Q: The target is D-ribose pyranase: MKTKGILHNDLSREVARLGHGDMLVITDRGFPFPRHENTVCIDVSVGRNLPRFVDVVKVVLEELEIEKVIIANETKTVSPHIYAELKEVISKVKNKGNDIVEENIPHPEFKDLVLNGALQGKEVKVFVKTGEFTPYANIILVSGVDF

The starting minibinder is: QNLNELPKFSNEELIEMIRGGRAYLEEELENLEDFEELDPEEQEEYIEDMETHFELVKEFYEERTEGDPEAQKEFYEFVKFYRELIKVLKELQQ

Here is the predicted structure of the unmutated complex.
């Protein structure tokens, strides 16, 4: 049996399909799904805070090289403990000597990018909903290269 | 030659985060219509979720503002205001 990395079949498949510059979004339980078909939507929720947002981010980052993260300003001000956990997880990511860029934007812009970006020609490829009940626990991961 | 070590939050960053969080709560206090439209059971759940969230945020800032009187002042004012909001919600509860 597979014992390491992403065990969720659909999530593992979609991470394997990401190319340079493609975006994967991980959200709390309250964040709405995109209402179109251009973004692959995966719900990994089992129950209240199961899985937690940060645990899903950690597992994805074990198998995804990233160059940039986009985080709403409100994640920092409303849920600073989640923001700090994100910073810790990202700080432990093995990358090829390149710093990961953090972009902070207002939540309305973040939400518009996630929900409508793929309709506007942006590479919002995967949306992953977790069981997290902390507000503003959301991140966009921008895929990088390992060469 | 930078290290893999990420910087901790500076005292200035903590103060900005606390002030931003307080501004968010001030806006919530001015805009209670959504809460008032909830049924009693939903109102109780909302308050419980707020109390749980408050304890996590309080613990986060208490730990990180220790030893900085300016940041501690901002933190204590934030806690006072958060408790006021919870009190107002409990008074509005059906």
């Amino acid at each position: 049996m597979k014992t390491k990395g992403i065990l969720h079949n659909d999530l593992s498949r979609e991470v394997a399909r990401l190319g340079h510059g493609d975006m994967l979004v991980i959200t709390d339980r309250g964040f709405p799904f995109p209402r179109h078909e251009n973004t692959v939507c995966i719900d990994v929720s089992v129950g209240r805070n199961l899985p937690r947002f940060v645990d899903v981010v950690k597992v994805v980052l074990e198998e995804l090289e990233i160059e940039k993260v986009i985080i709403a300003n409100e994640t920092k001000t409303v849920s600073p403990h989640i923001y700090a956990e994100l910073k810790e997880v990202i700080s432990k990511v093995k990358n090829k000597g390149n710093d990961i860029v953090e972009e902070n934007i207002p939540h309305p812009e973040f939400k518009d990018l996630v929900l409508n970006g793929a309709l506007q020609g942006k590479e919002v490829k995967v949306f992953v909903k977790t069981g997290e009940f902390t507000p503003y626990a959301n991140i966009i991961l921008v895929s990088g290269v390992d060469f | 030659q930078n290290l893999n070590e990420l910087p901790k939050f500076s005292n200035e960053e903590l103060i900005e985060m606390i002030r931003g969080g307080r501004a968010y709560l001030e806006e919530e206090l001015e805009n209670l219509e959504d809460f008032e439209e909830l049924d009693p059971e939903e109102q109780e759940e909302y308050i419980e979720d707020m109390e749980t969230h408050f304890e996590l945020v309080k613990e986060f800032y208490e730990e990180r503002t220790e030893g900085d009187p300016e940041a501690q002042k901002e933190f204590y004012e934030f806690v006072k205001f958060y408790r006021e909001l919870i009190k107002v919600l409990k008074e509005l509860q059906q």

A: None of these binders has been made or tested; all structures and binding effects are predictions.

Q: In the binder's second helix, Val57 touches target Pro80, and Phe60 touches target Pro80, His81 and Ala84. Estimate whether Val57Ile with Phe60Met improves, impairs, or maintains binding.

A: Likely impairs. Ile57 adds target His81, but Met60 keeps only Pro80, suggesting that a flexible chain covers this patch less well than a ring. Binder His53 also trades its hydrogen bond to the target's Val78 backbone for one to Thr134. The starting sequence remains the working design.

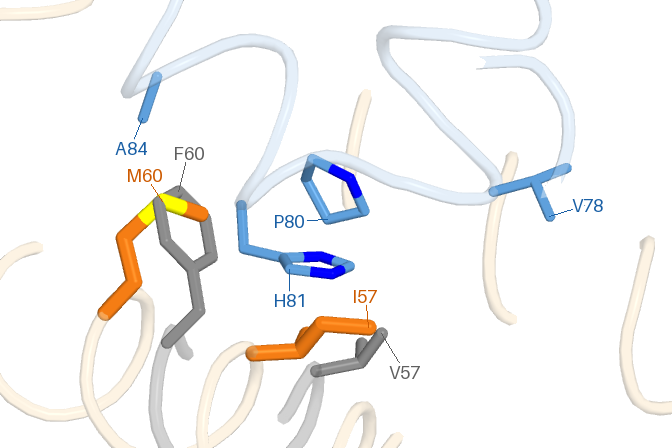
Phe60Met and Val57Ile near target Pro80, His81 and Ala84, with old side chains gray, new ones orange and target residues blue. Throughout, dashed lines are the polar contacts of just the one model drawn; some don't hold up in repeat predictions, and the text doesn't count them.

Q: Binder Phe9, in a loop, touches target Tyr83 and Ala84. His53 bonds to the target's Val78 backbone, and Leu56 meets target His81. Would dropping the design with Phe9Tyr, His53Tyr, Leu56Ile and Phe60Thr mean missing a better binder?

A: No, drop it; predicted binding declines sharply. No reliable binding arrangement emerges. Four interface residues change together, so none can be singled out.

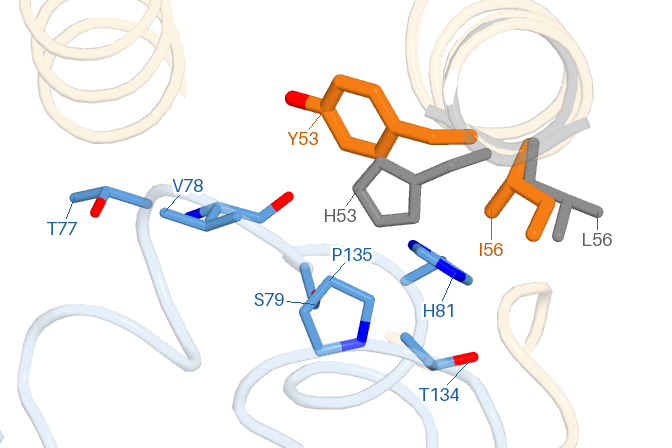
His53Tyr and Leu56Ile overlaid on the earlier pose, near target Val78, His81 and Pro135.

Q: Binder loop residue Leu6 has no lasting contact, while Tyr61 in the second helix rests on target Pro80. Does binding survive Leu6Ile with Tyr61Ser intact?

A: No, it is predicted to weaken greatly, with no dependable placement. Aromatic rings pack well against proline, so losing Tyr61 is the plausible cause, though not an isolated one.

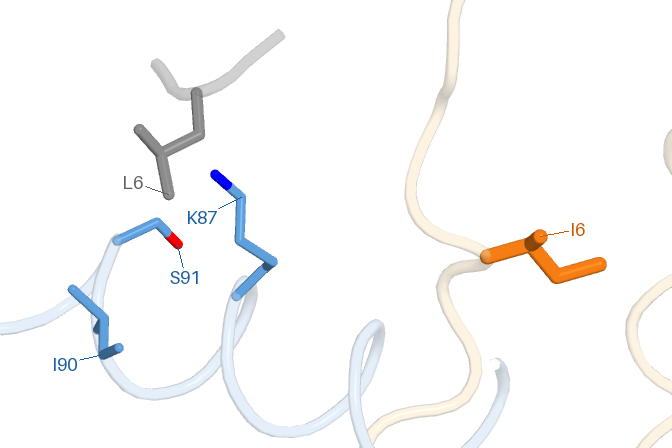
Leu6Ile overlaid on the earlier pose, near target Lys87, Ile90 and Ser91.

Q: Asp49, in the binder's second helix, forms a salt bridge with target Arg48. What's the likely effect of Asp49Gly with Val57Thr?

A: Likely a loss in binding. Gly49 only grazes target Arg48, and Thr57 still meets target Pro80. Glycine offers no replacement for the bridge, and threonine brings a hydroxyl to a nonpolar contact; either could cost.

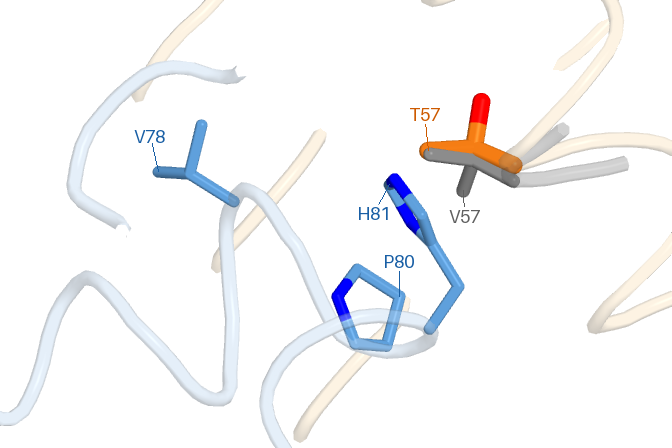
Val57Thr near target Val78, Pro80 and His81.

Q: Tyr24, in the binder's first helix, lies against target Val78 and Tyr136; Glu48, in the second, has no stable contact. Is the Tyr24Trp, Glu48Gln variant a stronger binder?

A: Yes, it is predicted to be stronger, and becomes the working design. Trp24 keeps both partners, perhaps covering them better with its larger ring. Gln48 makes no stable contact but removes a charge, so the credit is uncertain. Binder Glu13 gains a salt bridge to target Lys76, and His53 shifts its packing from target Ser79 to Val78.

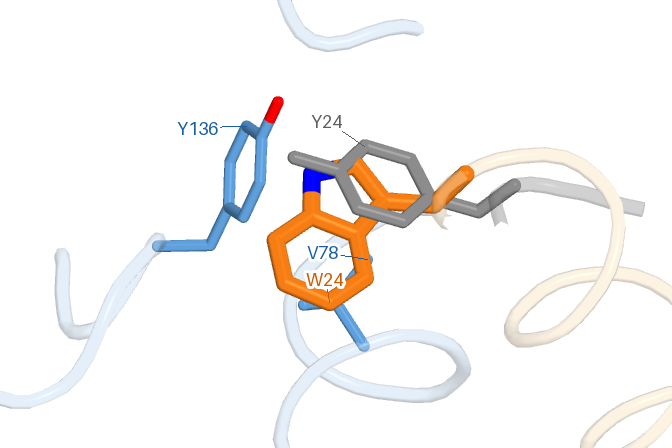
Tyr24Trp beside target Val78 and Tyr136.

Q: In the binder's first helix, Met17 touches target Lys76 and Gly21 grazes target Thr77. Estimate whether Met17Val, Gly21Leu, Asp49Tyr and Val57Tyr together improve, impair, or maintain binding.

A: They likely impair it severely, leaving no credible pose. Three mutations add bulk facing the target, so crowding is one possibility.

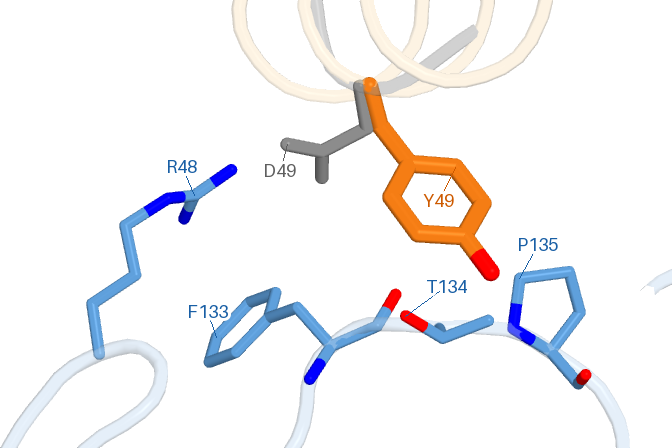
Asp49Tyr overlaid on the earlier pose, near target Arg48, Phe133 and Pro135.

Q: Binder Phe9 now touches target Lys76 and Tyr83, while Glu16 in the first helix brushes target Thr77. Would dropping Phe9Leu with Glu16Tyr mean missing a better binder?

A: No, drop it; predicted binding declines. Tyr16 settles against target Thr77, but Leu9 holds no contact, the binder shifts, and its Phe60 loses target His81. Leucine may lack the reach of the phenyl ring.

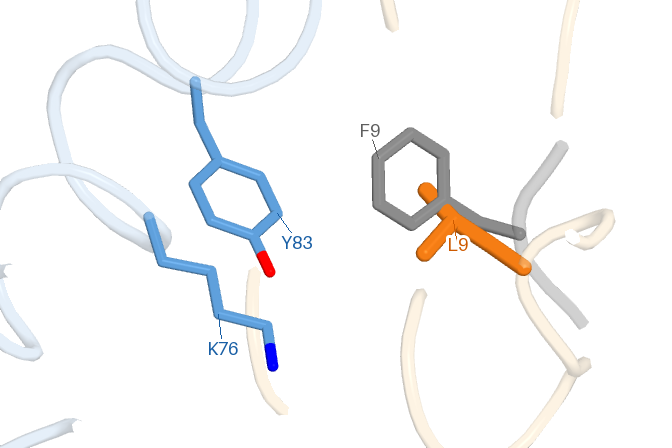
Phe9Leu near target Lys76 and Tyr83.

Q: Does binding survive Phe9Ile with Val57Thr intact, given their contacts with target Lys76, Tyr83 and Pro80?

A: No, it weakens in the prediction. Thr57 retains target Pro80, but Ile9 loses both partners, as leucine did. That points to the missing ring, although threonine may contribute.

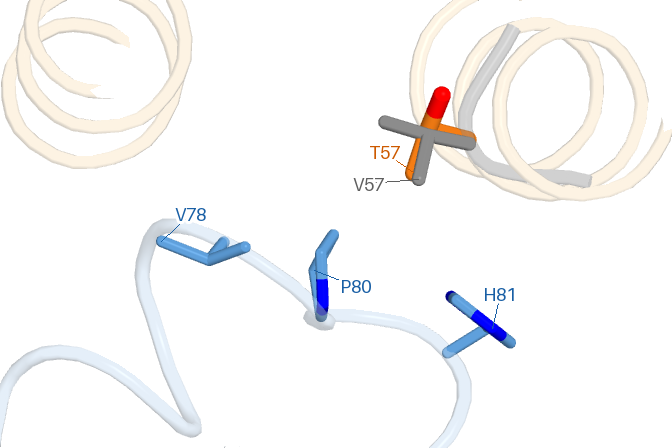
Val57Thr beside target Val78, Pro80 and His81.

Q: Binder Glu13, in the first helix, pairs with target Lys76, and Phe60 still spans target Pro80, His81 and Ala84. What's the likely effect of Glu13Ala with Phe60Ile?

A: Likely a large loss in binding, with no trustworthy pose. Removing both a charge pair and a broad ring probably weakens two anchors at once.

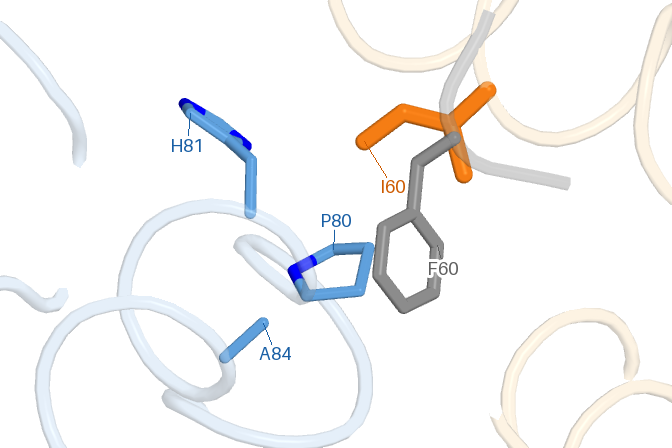
Phe60Ile near target Pro80, His81 and Ala84.

Q: Binder Gly20, in the first helix, skims target Thr77, and His53 contacts target Val78 and Pro135. Is the Glu13Tyr, Gly20Asn, His53Tyr, Phe60Ile variant a stronger binder?

A: No, it is predicted to be much weaker and finds no reliable placement. Tyrosine may fit poorly where histidine bonds to the target backbone, but both designs with Tyr53 also lose Phe60.

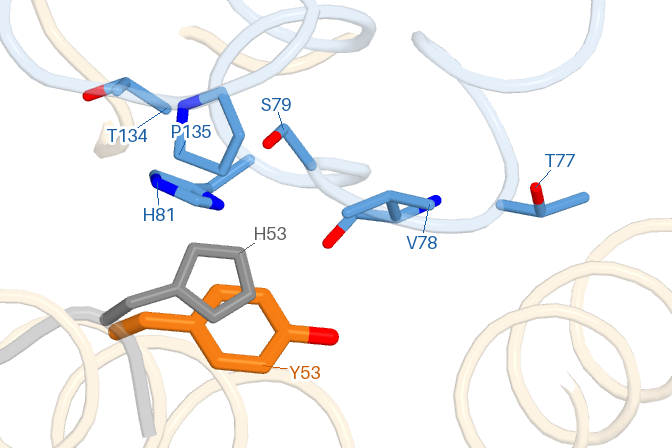
His53Tyr overlaid on the earlier pose, near target Val78, Ser79 and Pro135.

Q: Estimate whether Phe9Ser with Phe60Lys, replacing the rings against target Tyr83 and Pro80, improves, impairs, or maintains binding.

A: Likely impairs, and heavily. No convincing complex forms, plausibly because a small polar residue and a charged one cannot supply the same hydrophobic packing.

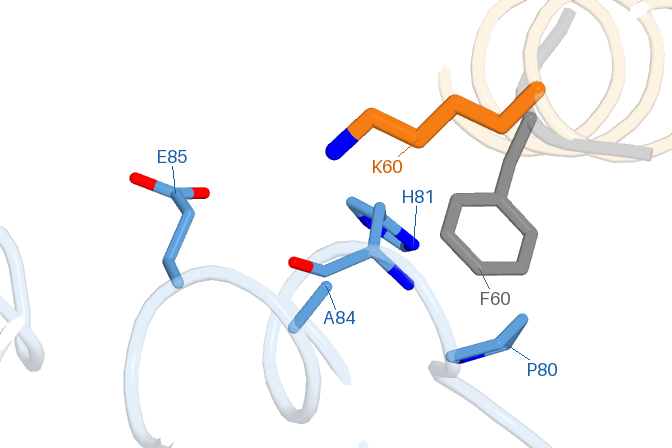
Phe60Lys overlaid on the earlier pose, near target Pro80, His81, Ala84 and Glu85.

Q: Binder loop residue Pro7 touches target Ala84 and Lys87, and Ile18 in the first helix has no lasting contact. Asp49 still bridges to target Arg48, and Leu56 meets target His81. Would dropping Pro7Val, Ile18Leu, Asp49Asn and Leu56Gly mean missing a better binder?

A: Yes, keep it; it is predicted to bind better and becomes the working design. Val7 retains target Ala84, Leu18 stays out of contact, and Gly56 only brushes target His81. Asn49 trades the salt bridge for packing on target Phe133 and a hydrogen bond to its backbone. Its amide can donate a bond, unlike aspartate, which may help, though no mutation is isolated.

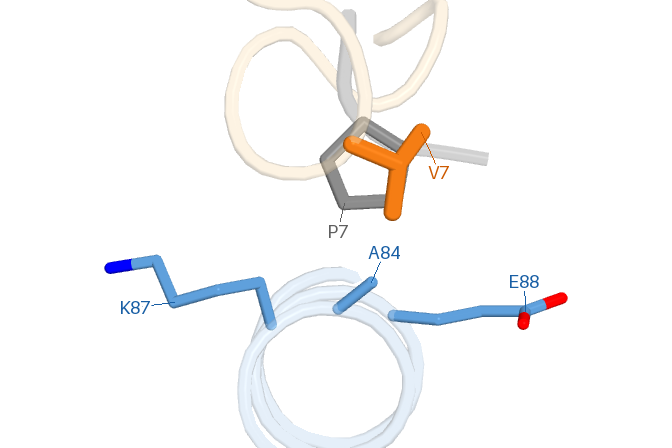
Pro7Val near target Ala84, Lys87 and Glu88.

Q: Neither Asn4 in the binder's opening loop nor Thr52 in its second helix has a stable contact. Does binding survive Asn4Thr with Thr52Asp intact?

A: Yes, predicted binding is about the same. Thr4 remains free. Asp52 gains a salt bridge to target Arg48 while binder Asn49 loses its hydrogen bond to target Phe133, so the effects may cancel. The working design stays.

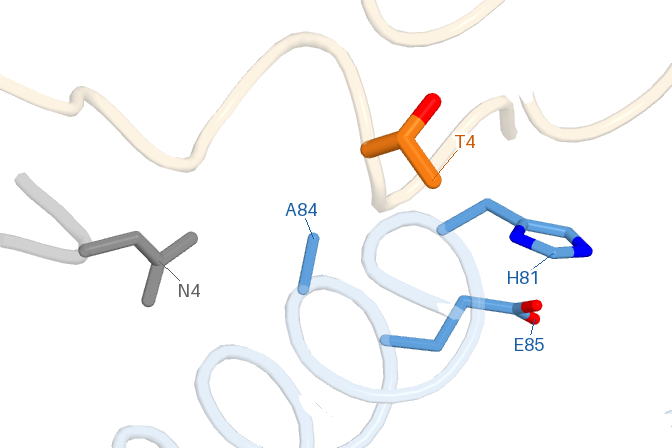
Asn4Thr near target His81, Ala84 and Glu85, with the old binder overlaid on the new pose.

Q: Binder Asn2, in the opening loop, and Tyr76, in the third helix, make no lasting contacts. What's the likely effect of Asn2His with Tyr76Lys?

A: Likely no real change, presumably because neither new residue engages the target. Neither is carried forward.

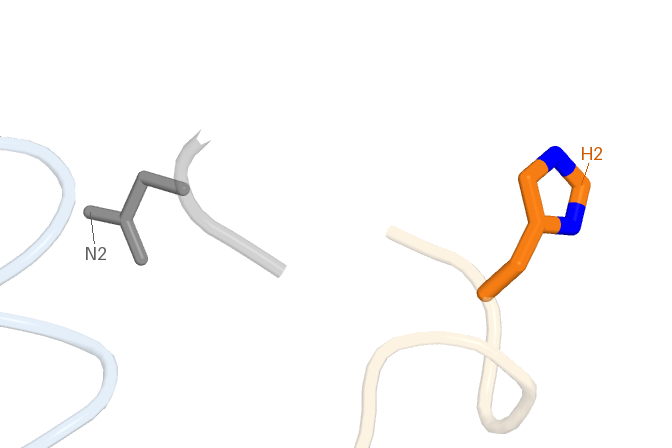
Asn2His, with the old binder overlaid on the new pose and no target residue close enough to draw.

Q: Binder Leu6 also lacks a stable partner. Is the Asn2His, Leu6Asn variant a stronger binder?

A: No, it is predicted to bind about as well, and is not retained. Asn6 grazes target Glu88 and binder Asn4 meets target Ala84, apparently adding little. This tolerance supports suspecting Tyr61Ser over Leu6Ile earlier.

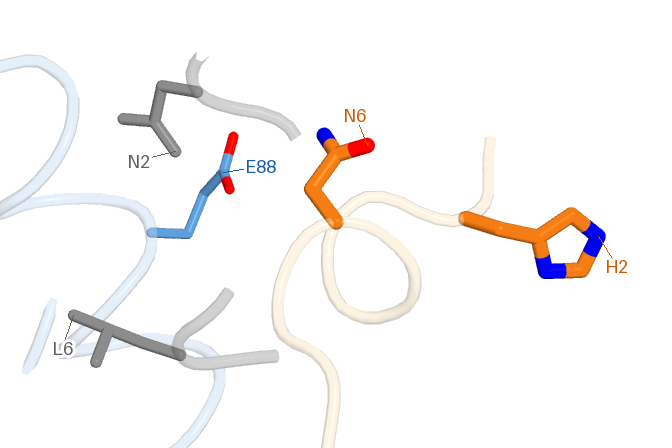
Leu6Asn and Asn2His with target Glu88, the old binder overlaid on the new pose.

Q: Glu63, in the binder's second helix, has no steady partner either. Estimate whether Asn2His with Glu63Asp improves, impairs, or maintains binding.

A: Likely maintains. Neither new residue holds a contact, and aspartate preserves the charge. The working design is unchanged.

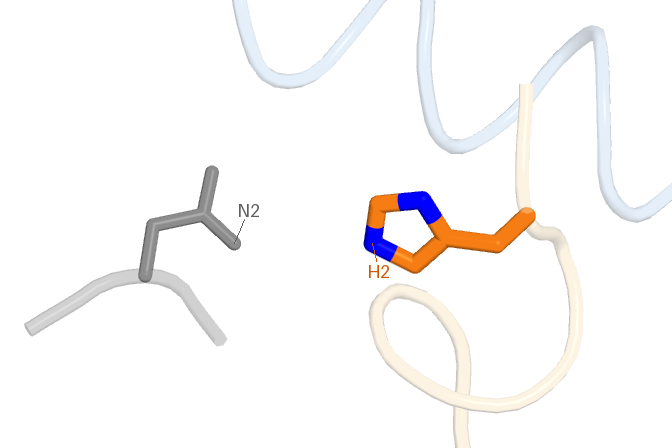
Asn2His, with no target residue near enough to show and the old binder overlaid on the new pose.

Q: Which design is best overall?

A: The one carrying Pro7Val, Ile18Leu, Tyr24Trp, Glu48Gln, Asp49Asn and Leu56Gly, which has a confidently modelled interface and better predicted binding than the start: QNLNELVKFSNEELIEMLRGGRAWLEEELENLEDFEELDPEEQEEYIQNMETHFEGVKEFYEERTEGDPEAQKEFYEFVKFYRELIKVLKELQQ

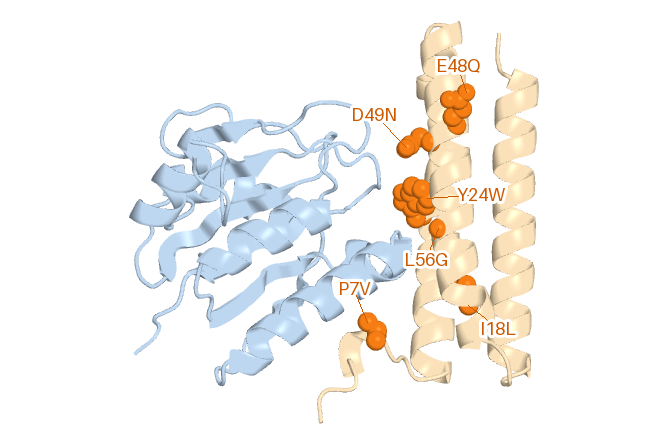
The final complex, with the target pale blue, the binder pale orange and side chains that differ from the start as orange spheres.

Q: What does this target want from a binder?

A: The predictions favor aromatic and nonpolar cover for the target surface from Lys76 to Ala84. Binder Phe60 spans Pro80, His81 and Ala84, with Val57 and Tyr61 also on Pro80. Binder Phe9 lies against Lys76 and Tyr83, and Trp24 against Val78, Pro135 and Tyr136. Nonpolar Val7 and Met17 add contacts to target Ala84 and Lys76, respectively.

They also favor well-placed polar groups: binder Glu13 opposite target Lys76, His53 bonding to target Ser79 and the Val78 backbone, and Asn49 bonding to the target's Phe133 backbone. An added salt bridge to target Arg48 brings no clear predicted gain, and binder positions 2, 4, 63 and 76 tolerate the changes tried.

The predictions argue against replacing binder Phe9, Glu13, His53, Val57, Phe60 or Tyr61, or adding bulk at Gly20 and Gly21. Every design mutates several residues, so these preferences are inferences from combinations.